# Reading an antibody interface on ribosomal protein uL24

One glutamate stands out on a loop of our target, the bacterial large ribosomal subunit protein uL24: the third heavy-chain loop of an antibody Fv surrounds it with hydrogen bonds. Every structure and binding effect here is a model's prediction, and experiments might show something different.

Target: MRLRVGDRVKVITGKDVGQVSRISRVIPKMNKVIVEGVNTARRHQRPQSGTMQGGIIDKDMPIDASNVMIVCEECGPTKVGKRFDDRGKHRVCRKCGGDL

Starting Fv: VH: EVQLVESGGGLVQPGGSLRLSCAASGFAFSHFEMNWVRQAPGKGLEWVGQINSEWQGSTTHYAESVKGRFTISRDDSKNSLYLQMNSLKTEDTAVYYCARESLTEGTLGYWGQGTTVTVSS VL: DIVMTQTPLSLSVTPGQPASISCKSSQSVLTRYGYNRLNWVLQKPGQSPQRLIYEASNRVSGVPDRFSGSGSGTDFTLKISRVEAEDVGVYYCMQYYDLYTFGQGTKLEIK

That glutamate is Glu73. Binder residues carry HC or LC, for heavy or light chain, and unmarked residues are the target's. Numbering runs sequentially along each chain. Each mutant is built on, and compared with, the running best, initially the starting Fv.

## The contact at Gly18

HC Gln56, in CDR-H2, rests against the target's Gly18. Would HC Q56K tighten or loosen the grip on the target?

Prediction: Tighten it greatly, making this mutant the running best. The lysine still lies against Gly18, while HC His31 loses a hydrogen bond to the Cys75 backbone. These contacts do not explain the gain.

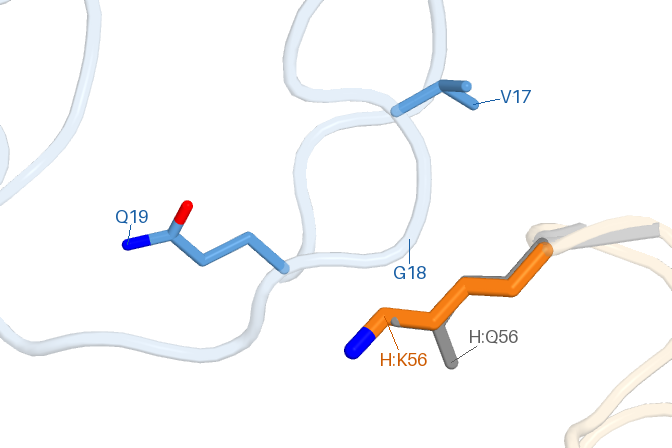
HC Q56K beside Val17, Gly18 and Gln19, with the old side chain gray, the new one orange and target residues blue. Only one of the repeated predictions is pictured each time, with dashes for its possible hydrogen bonds; the text counts only contacts that most of the models share.

## The CDR-L1 tyrosines

LC Tyr35 packs against Arg22 and Glu36 and hydrogen-bonds to both. Good or bad for binding: LC Y35Q?

Prediction: Very bad. The mutant cannot be placed reliably on the target. Glutamine can form hydrogen bonds, so that ability alone seems insufficient here.

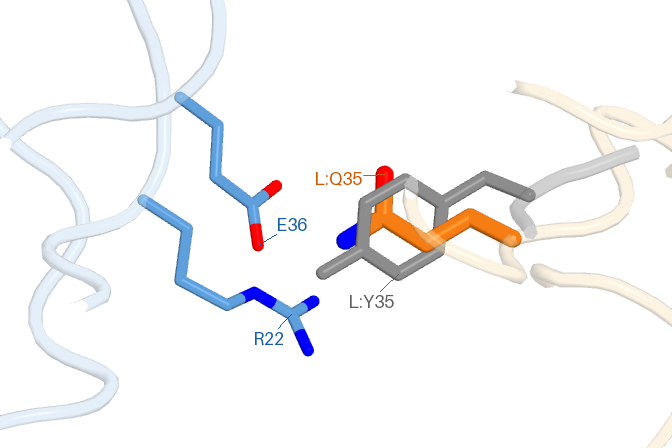
LC Y35Q with the target's Arg22 and Glu36.

LC Tyr33 lies across Glu36, Gly37 and Asp60, hydrogen-bonding to Asp60 and the Gly37 backbone. After LC Y33K, how well does this antibody bind?

Prediction: Probably far less well than before. No trustworthy arrangement emerges. Lysine complements the acidic neighbours in charge, but presumably cannot replace a flat ring with a precisely held hydroxyl.

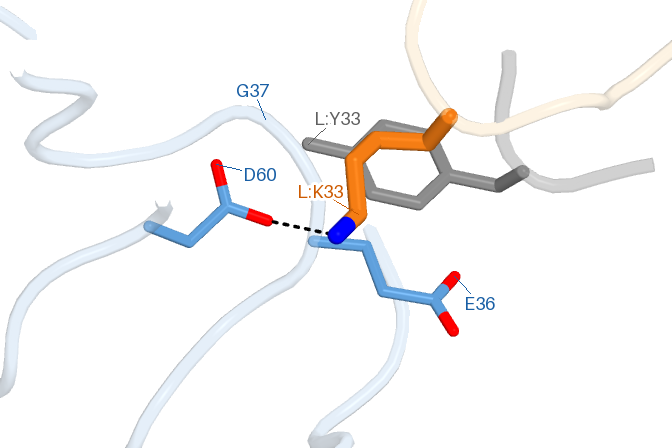
LC Y33K with Glu36, Gly37 and Asp60.

## CDR-H3 around Glu73

HC Arg100 forms a salt bridge with Glu73 and hydrogen-bonds to its backbone. Would HC R100G tighten or loosen the grip?

Prediction: Loosen it severely. The binding geometry becomes uncertain. Glycine removes the side chain behind those interactions and may also make the loop too flexible.

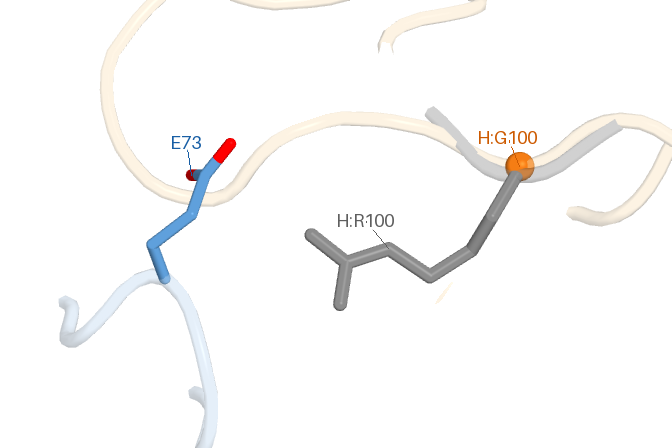
HC R100G laid onto the earlier design's pose, beside Glu73.

HC Thr104 touches Arg8, hydrogen-bonds through its backbone to Arg8 and Glu73, and offers Glu73 its hydroxyl. Good or bad for binding: HC T104V?

Prediction: Neither good nor bad, so threonine stays. The similarly shaped valine keeps the backbone bonds and packs against Glu73. HC Leu103 gains a backbone bond to Arg8, and HC His31 meets Gly76. The hydroxyl appears dispensable.

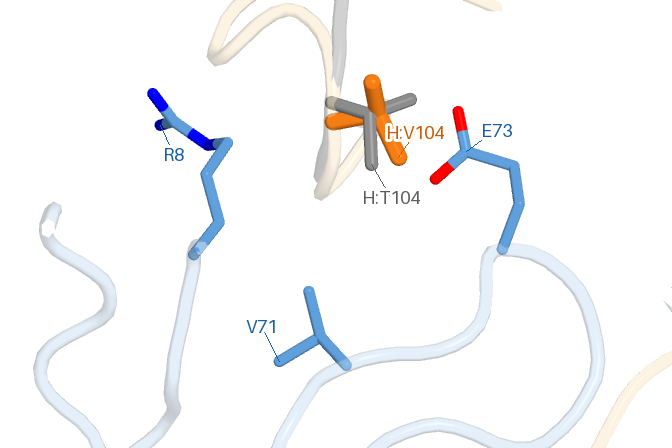
HC T104V with Arg8, Val71 and Glu73.

## Between Arg22 and Glu36

Return to LC Tyr35, whose ring and hydroxyl engage Arg22 and Glu36. After LC Y35D, how well does the antibody bind?

Prediction: Probably about as well as before, and tyrosine stays. Aspartate forms a salt bridge with Arg22, though it sits near the like-charged Glu36. LC Arg37 no longer lies close to Arg22, and HC Leu103 gains a backbone bond to Arg8. Perhaps this position must hold Arg22 with either a ring or a negative charge, and glutamine has neither.

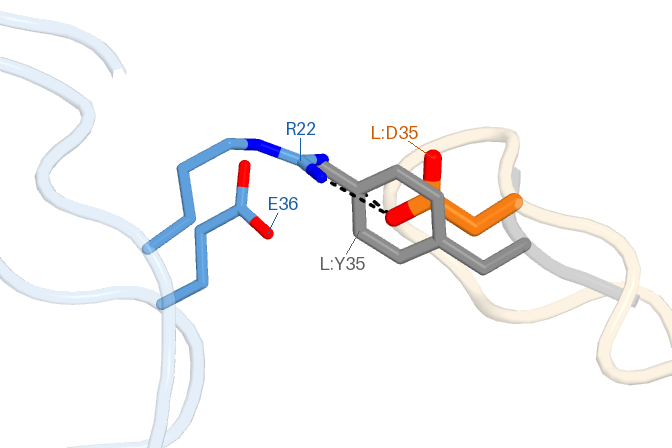
LC Y35D with Arg22 and Glu36.

## The surface around Lys10

HC His31, in CDR-H1, leans on Pro77 and hydrogen-bonds through its backbone to Lys10. Would HC H31F tighten or loosen the grip?

Prediction: Loosen it. Phenylalanine still meets Pro77, but the Lys10 bond disappears and HC Trp55 loses touch with Pro77. The larger, nonpolar ring may displace its surroundings.

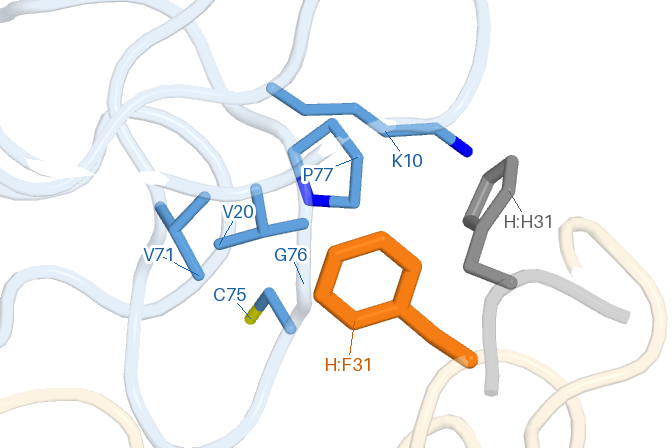
HC H31F with Lys10, Val20, Val71, Cys75, Gly76 and Pro77.

In the running best, HC Ser53 of CDR-H2 only grazes Lys10. Good or bad for binding: HC S53D?

Prediction: Good, and the edit joins HC Q56K in the running best. Aspartate makes a salt bridge with Lys10, and HC His31 regains its bond to the Cys75 backbone. Turning a marginal contact into a charge pair likely explains the improvement.

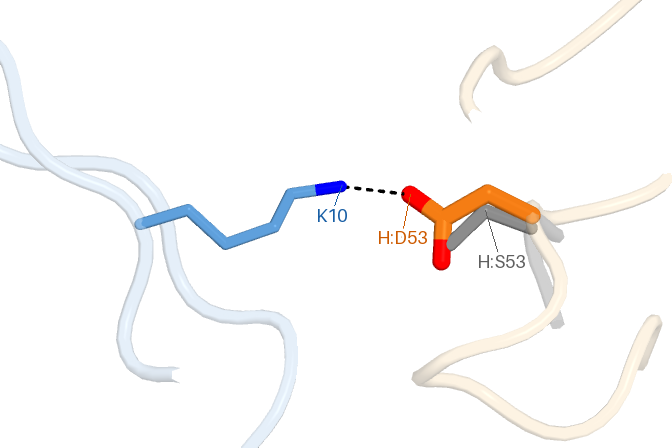
HC S53D with the target's Lys10.

HC Trp55 covers Lys10, Val17 and Pro77, whereas HC Ser58 in CDR-H2 and HC Leu108 in CDR-H3 make no lasting target contact. After HC W55L+S58Y+L108I, how well does the antibody bind?

Prediction: Probably better than before, so all three edits are carried forward. HC Leu55 packs against Lys10 and Val17 without Pro77, and the other two positions still have no steady partner. Elsewhere, HC His31 and HC Phe32 let go of Cys75, while HC His31 gains packing against Gly76 and HC Thr104 against Glu73. The loops may settle differently, but no single edit can take the credit.

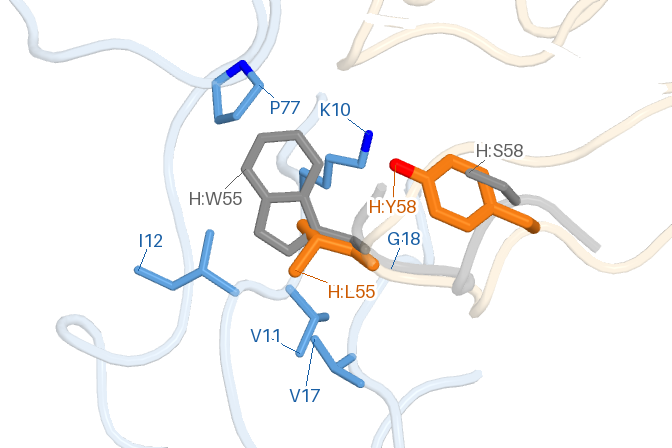
HC W55L+S58Y with Lys10, Val11, Ile12, Val17, Gly18 and Pro77.

HC Lys56 sits against Gly18. Would HC K56N tighten or loosen the grip?

Prediction: Neither, likely, and lysine stays. Asparagine keeps the packing and adds a hydrogen bond to the Gly18 backbone, while HC Leu55 reaches Ile12. Positive charge therefore seems unnecessary here, and why glutamine fares poorly remains unclear.

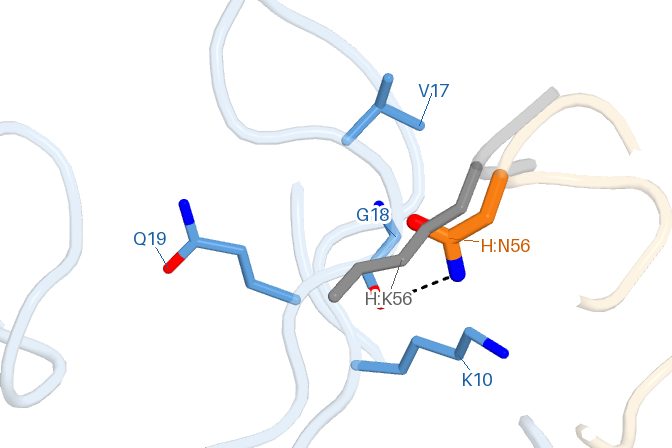
HC K56N with Lys10, Val17, Gly18 and Gln19.

## The acidic side chains Glu73 and Asp60

HC Arg100 still holds both the carboxylate and the backbone of Glu73. Good or bad for binding: HC R100L?

Prediction: Bad. Leucine finds no stable partner on the target, and HC His31 leaves Gly76, although HC Leu55 picks up Gly18. Since glycine and leucine both fall short, arginine's charge and hydrogen bonding probably matter beyond its bulk.

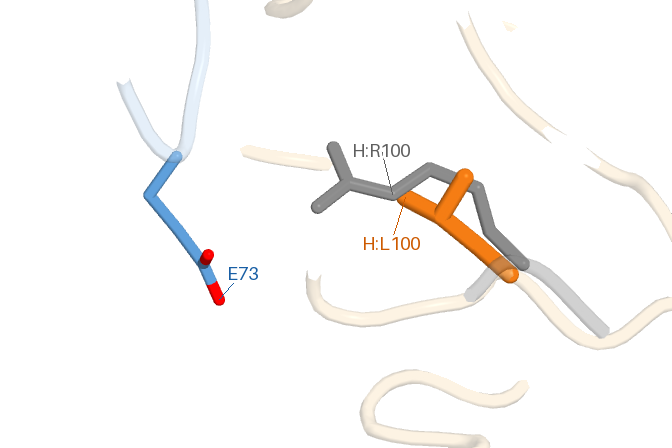
HC R100L with the target's Glu73.

LC Arg32, in CDR-L1, forms a salt bridge with Asp60. After LC R32I, how well does the antibody bind?

Prediction: Probably about as well as before, so arginine remains. Isoleucine gives up the bridge and puts nothing in its place. A salt bridge can be worth little when water serves the separated charges nearly as well, which may apply here.

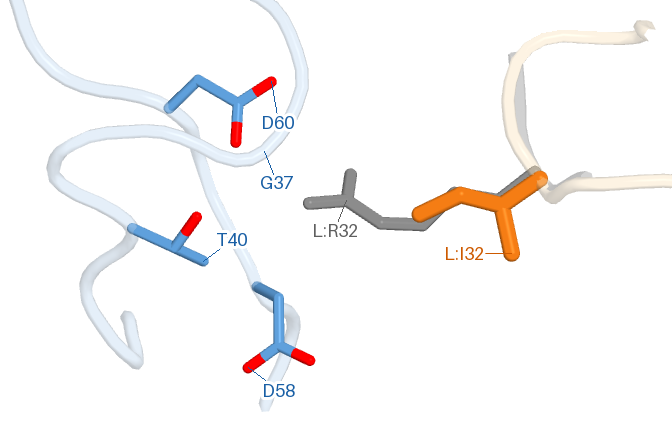
LC R32I with Gly37, Thr40, Asp58 and Asp60.

Next door, LC Tyr33 spans Glu36, Gly37 and Asp60. Would LC Y33D tighten or loosen the grip?

Prediction: Loosen it sharply. Aspartate touches Glu36 but loses the hydrogen bonds and brings negative charge close to Glu36 and Asp60. Repulsion probably contributes, yet lysine also does badly, so the missing tyrosine is the likelier common cause.

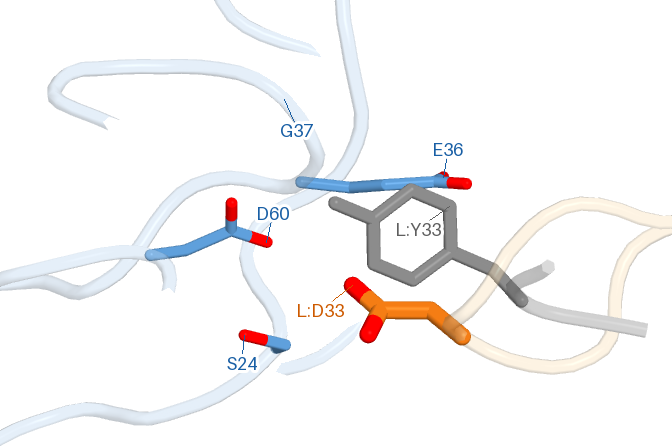
LC Y33D with Ser24, Glu36, Gly37 and Asp60.

## The Glu73–Gly76 stretch and its flanks

HC Gly26 brushes Glu74. HC Ala28 bonds to Glu74, backbone to backbone, and touches Cys75. LC Glu55, in CDR-L2, pairs with Arg22. Good or bad for binding: HC G26K + HC A28V + LC E55H?

Prediction: Bad. Both heavy-chain positions keep their contacts, and HC His31 and HC Phe32 recover Cys75. However, LC His55 loses the salt bridge, and LC Tyr35 stops packing against Arg22. A poorer hold on Arg22 is a plausible cause, though none of these edits is tested alone.

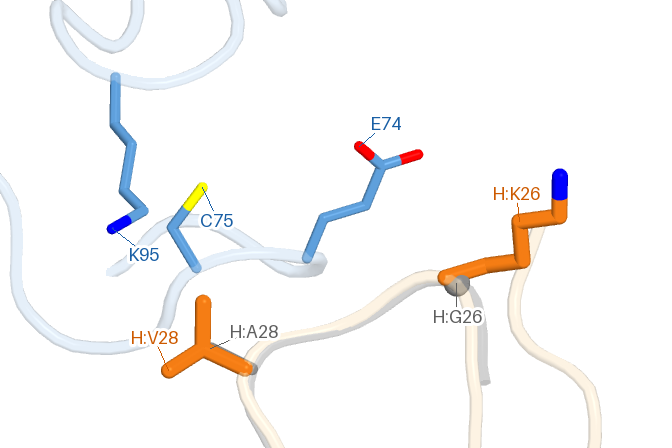
HC G26K+A28V with Glu74, Cys75 and Lys95.

HC Leu55 lies against Lys10 and Val17, HC Thr104 touches and hydrogen-bonds to Glu73, and LC Arg32 pairs with Asp60. After HC L55I + HC T104D + LC R32K, how well does the antibody bind?

Prediction: Probably much less well than before. There is no dependable complex to inspect. An aspartate beside Glu73 could repel it, while the other edits look conservative, but their effects cannot be separated.

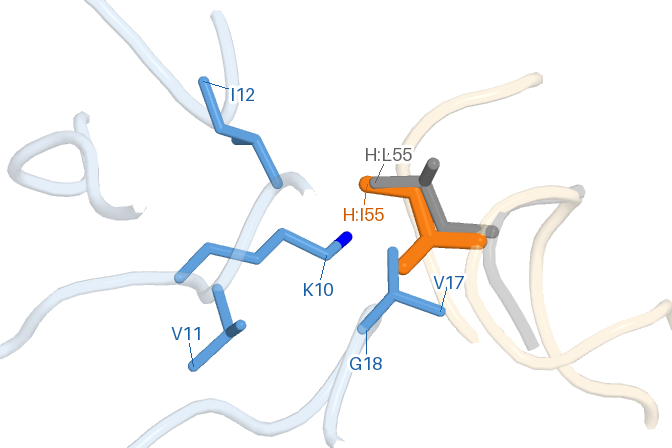
HC L55I laid onto the earlier design's pose, with Lys10, Val11, Ile12, Val17 and Gly18.

HC Phe32, in CDR-H1, nestles against Glu73, Glu74 and Gly76. Would HC F32W tighten or loosen the grip?

Prediction: Loosen it greatly. Tryptophan touches the same residues, so the contacts leave the loss unexplained. Its larger ring system may fit this space poorly.

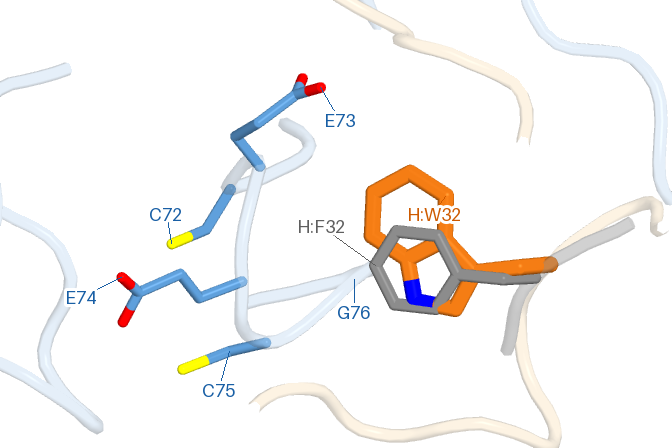
HC F32W with the target's Cys72 through Gly76.

## What uL24 asks of a binder

The overall best carries HC S53D+W55L+Q56K+S58Y+L108I with an unchanged light chain. It is predicted to bind far better than the starting Fv, through a confidently modelled interface.

Final Fv: VH: EVQLVESGGGLVQPGGSLRLSCAASGFAFSHFEMNWVRQAPGKGLEWVGQINDELKGYTTHYAESVKGRFTISRDDSKNSLYLQMNSLKTEDTAVYYCARESLTEGTIGYWGQGTTVTVSS VL: DIVMTQTPLSLSVTPGQPASISCKSSQSVLTRYGYNRLNWVLQKPGQSPQRLIYEASNRVSGVPDRFSGSGSGTDFTLKISRVEAEDVGVYYCMQYYDLYTFGQGTKLEIK

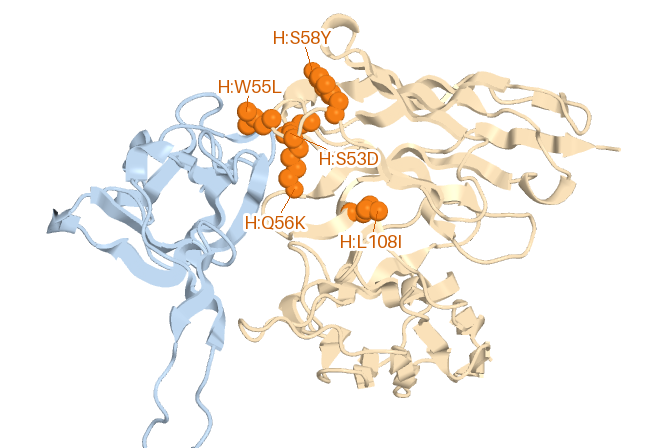
The whole final complex, with the target pale blue, the binder pale orange and side chains that differ from the start as orange spheres.

Around Glu73, the predictions favor arginine at HC 100, within a CDR-H3 loop where HC Ser102, HC Leu103, HC Thr104 and HC Tyr110 supply further hydrogen bonds. Alongside, they prefer HC His31 and HC Phe32 to the larger rings tried. Near Lys10, they favor aspartate at HC 53 and lysine or asparagine at HC 56, while leucine at HC 55 has support only as part of a combination.

On the light chain, they favor tyrosine at LC 33 and a partner for Arg22 at LC 35, either tyrosine or aspartate. Keeping LC Glu55 looks prudent, on less direct evidence. There is latitude for isoleucine at LC 32, as there is for valine at HC 104.

The predictions argue against stripping Glu73 of its arginine, trading LC Tyr33 for either charge, placing glutamine at LC 35 and, more tentatively, putting an acid at HC 104.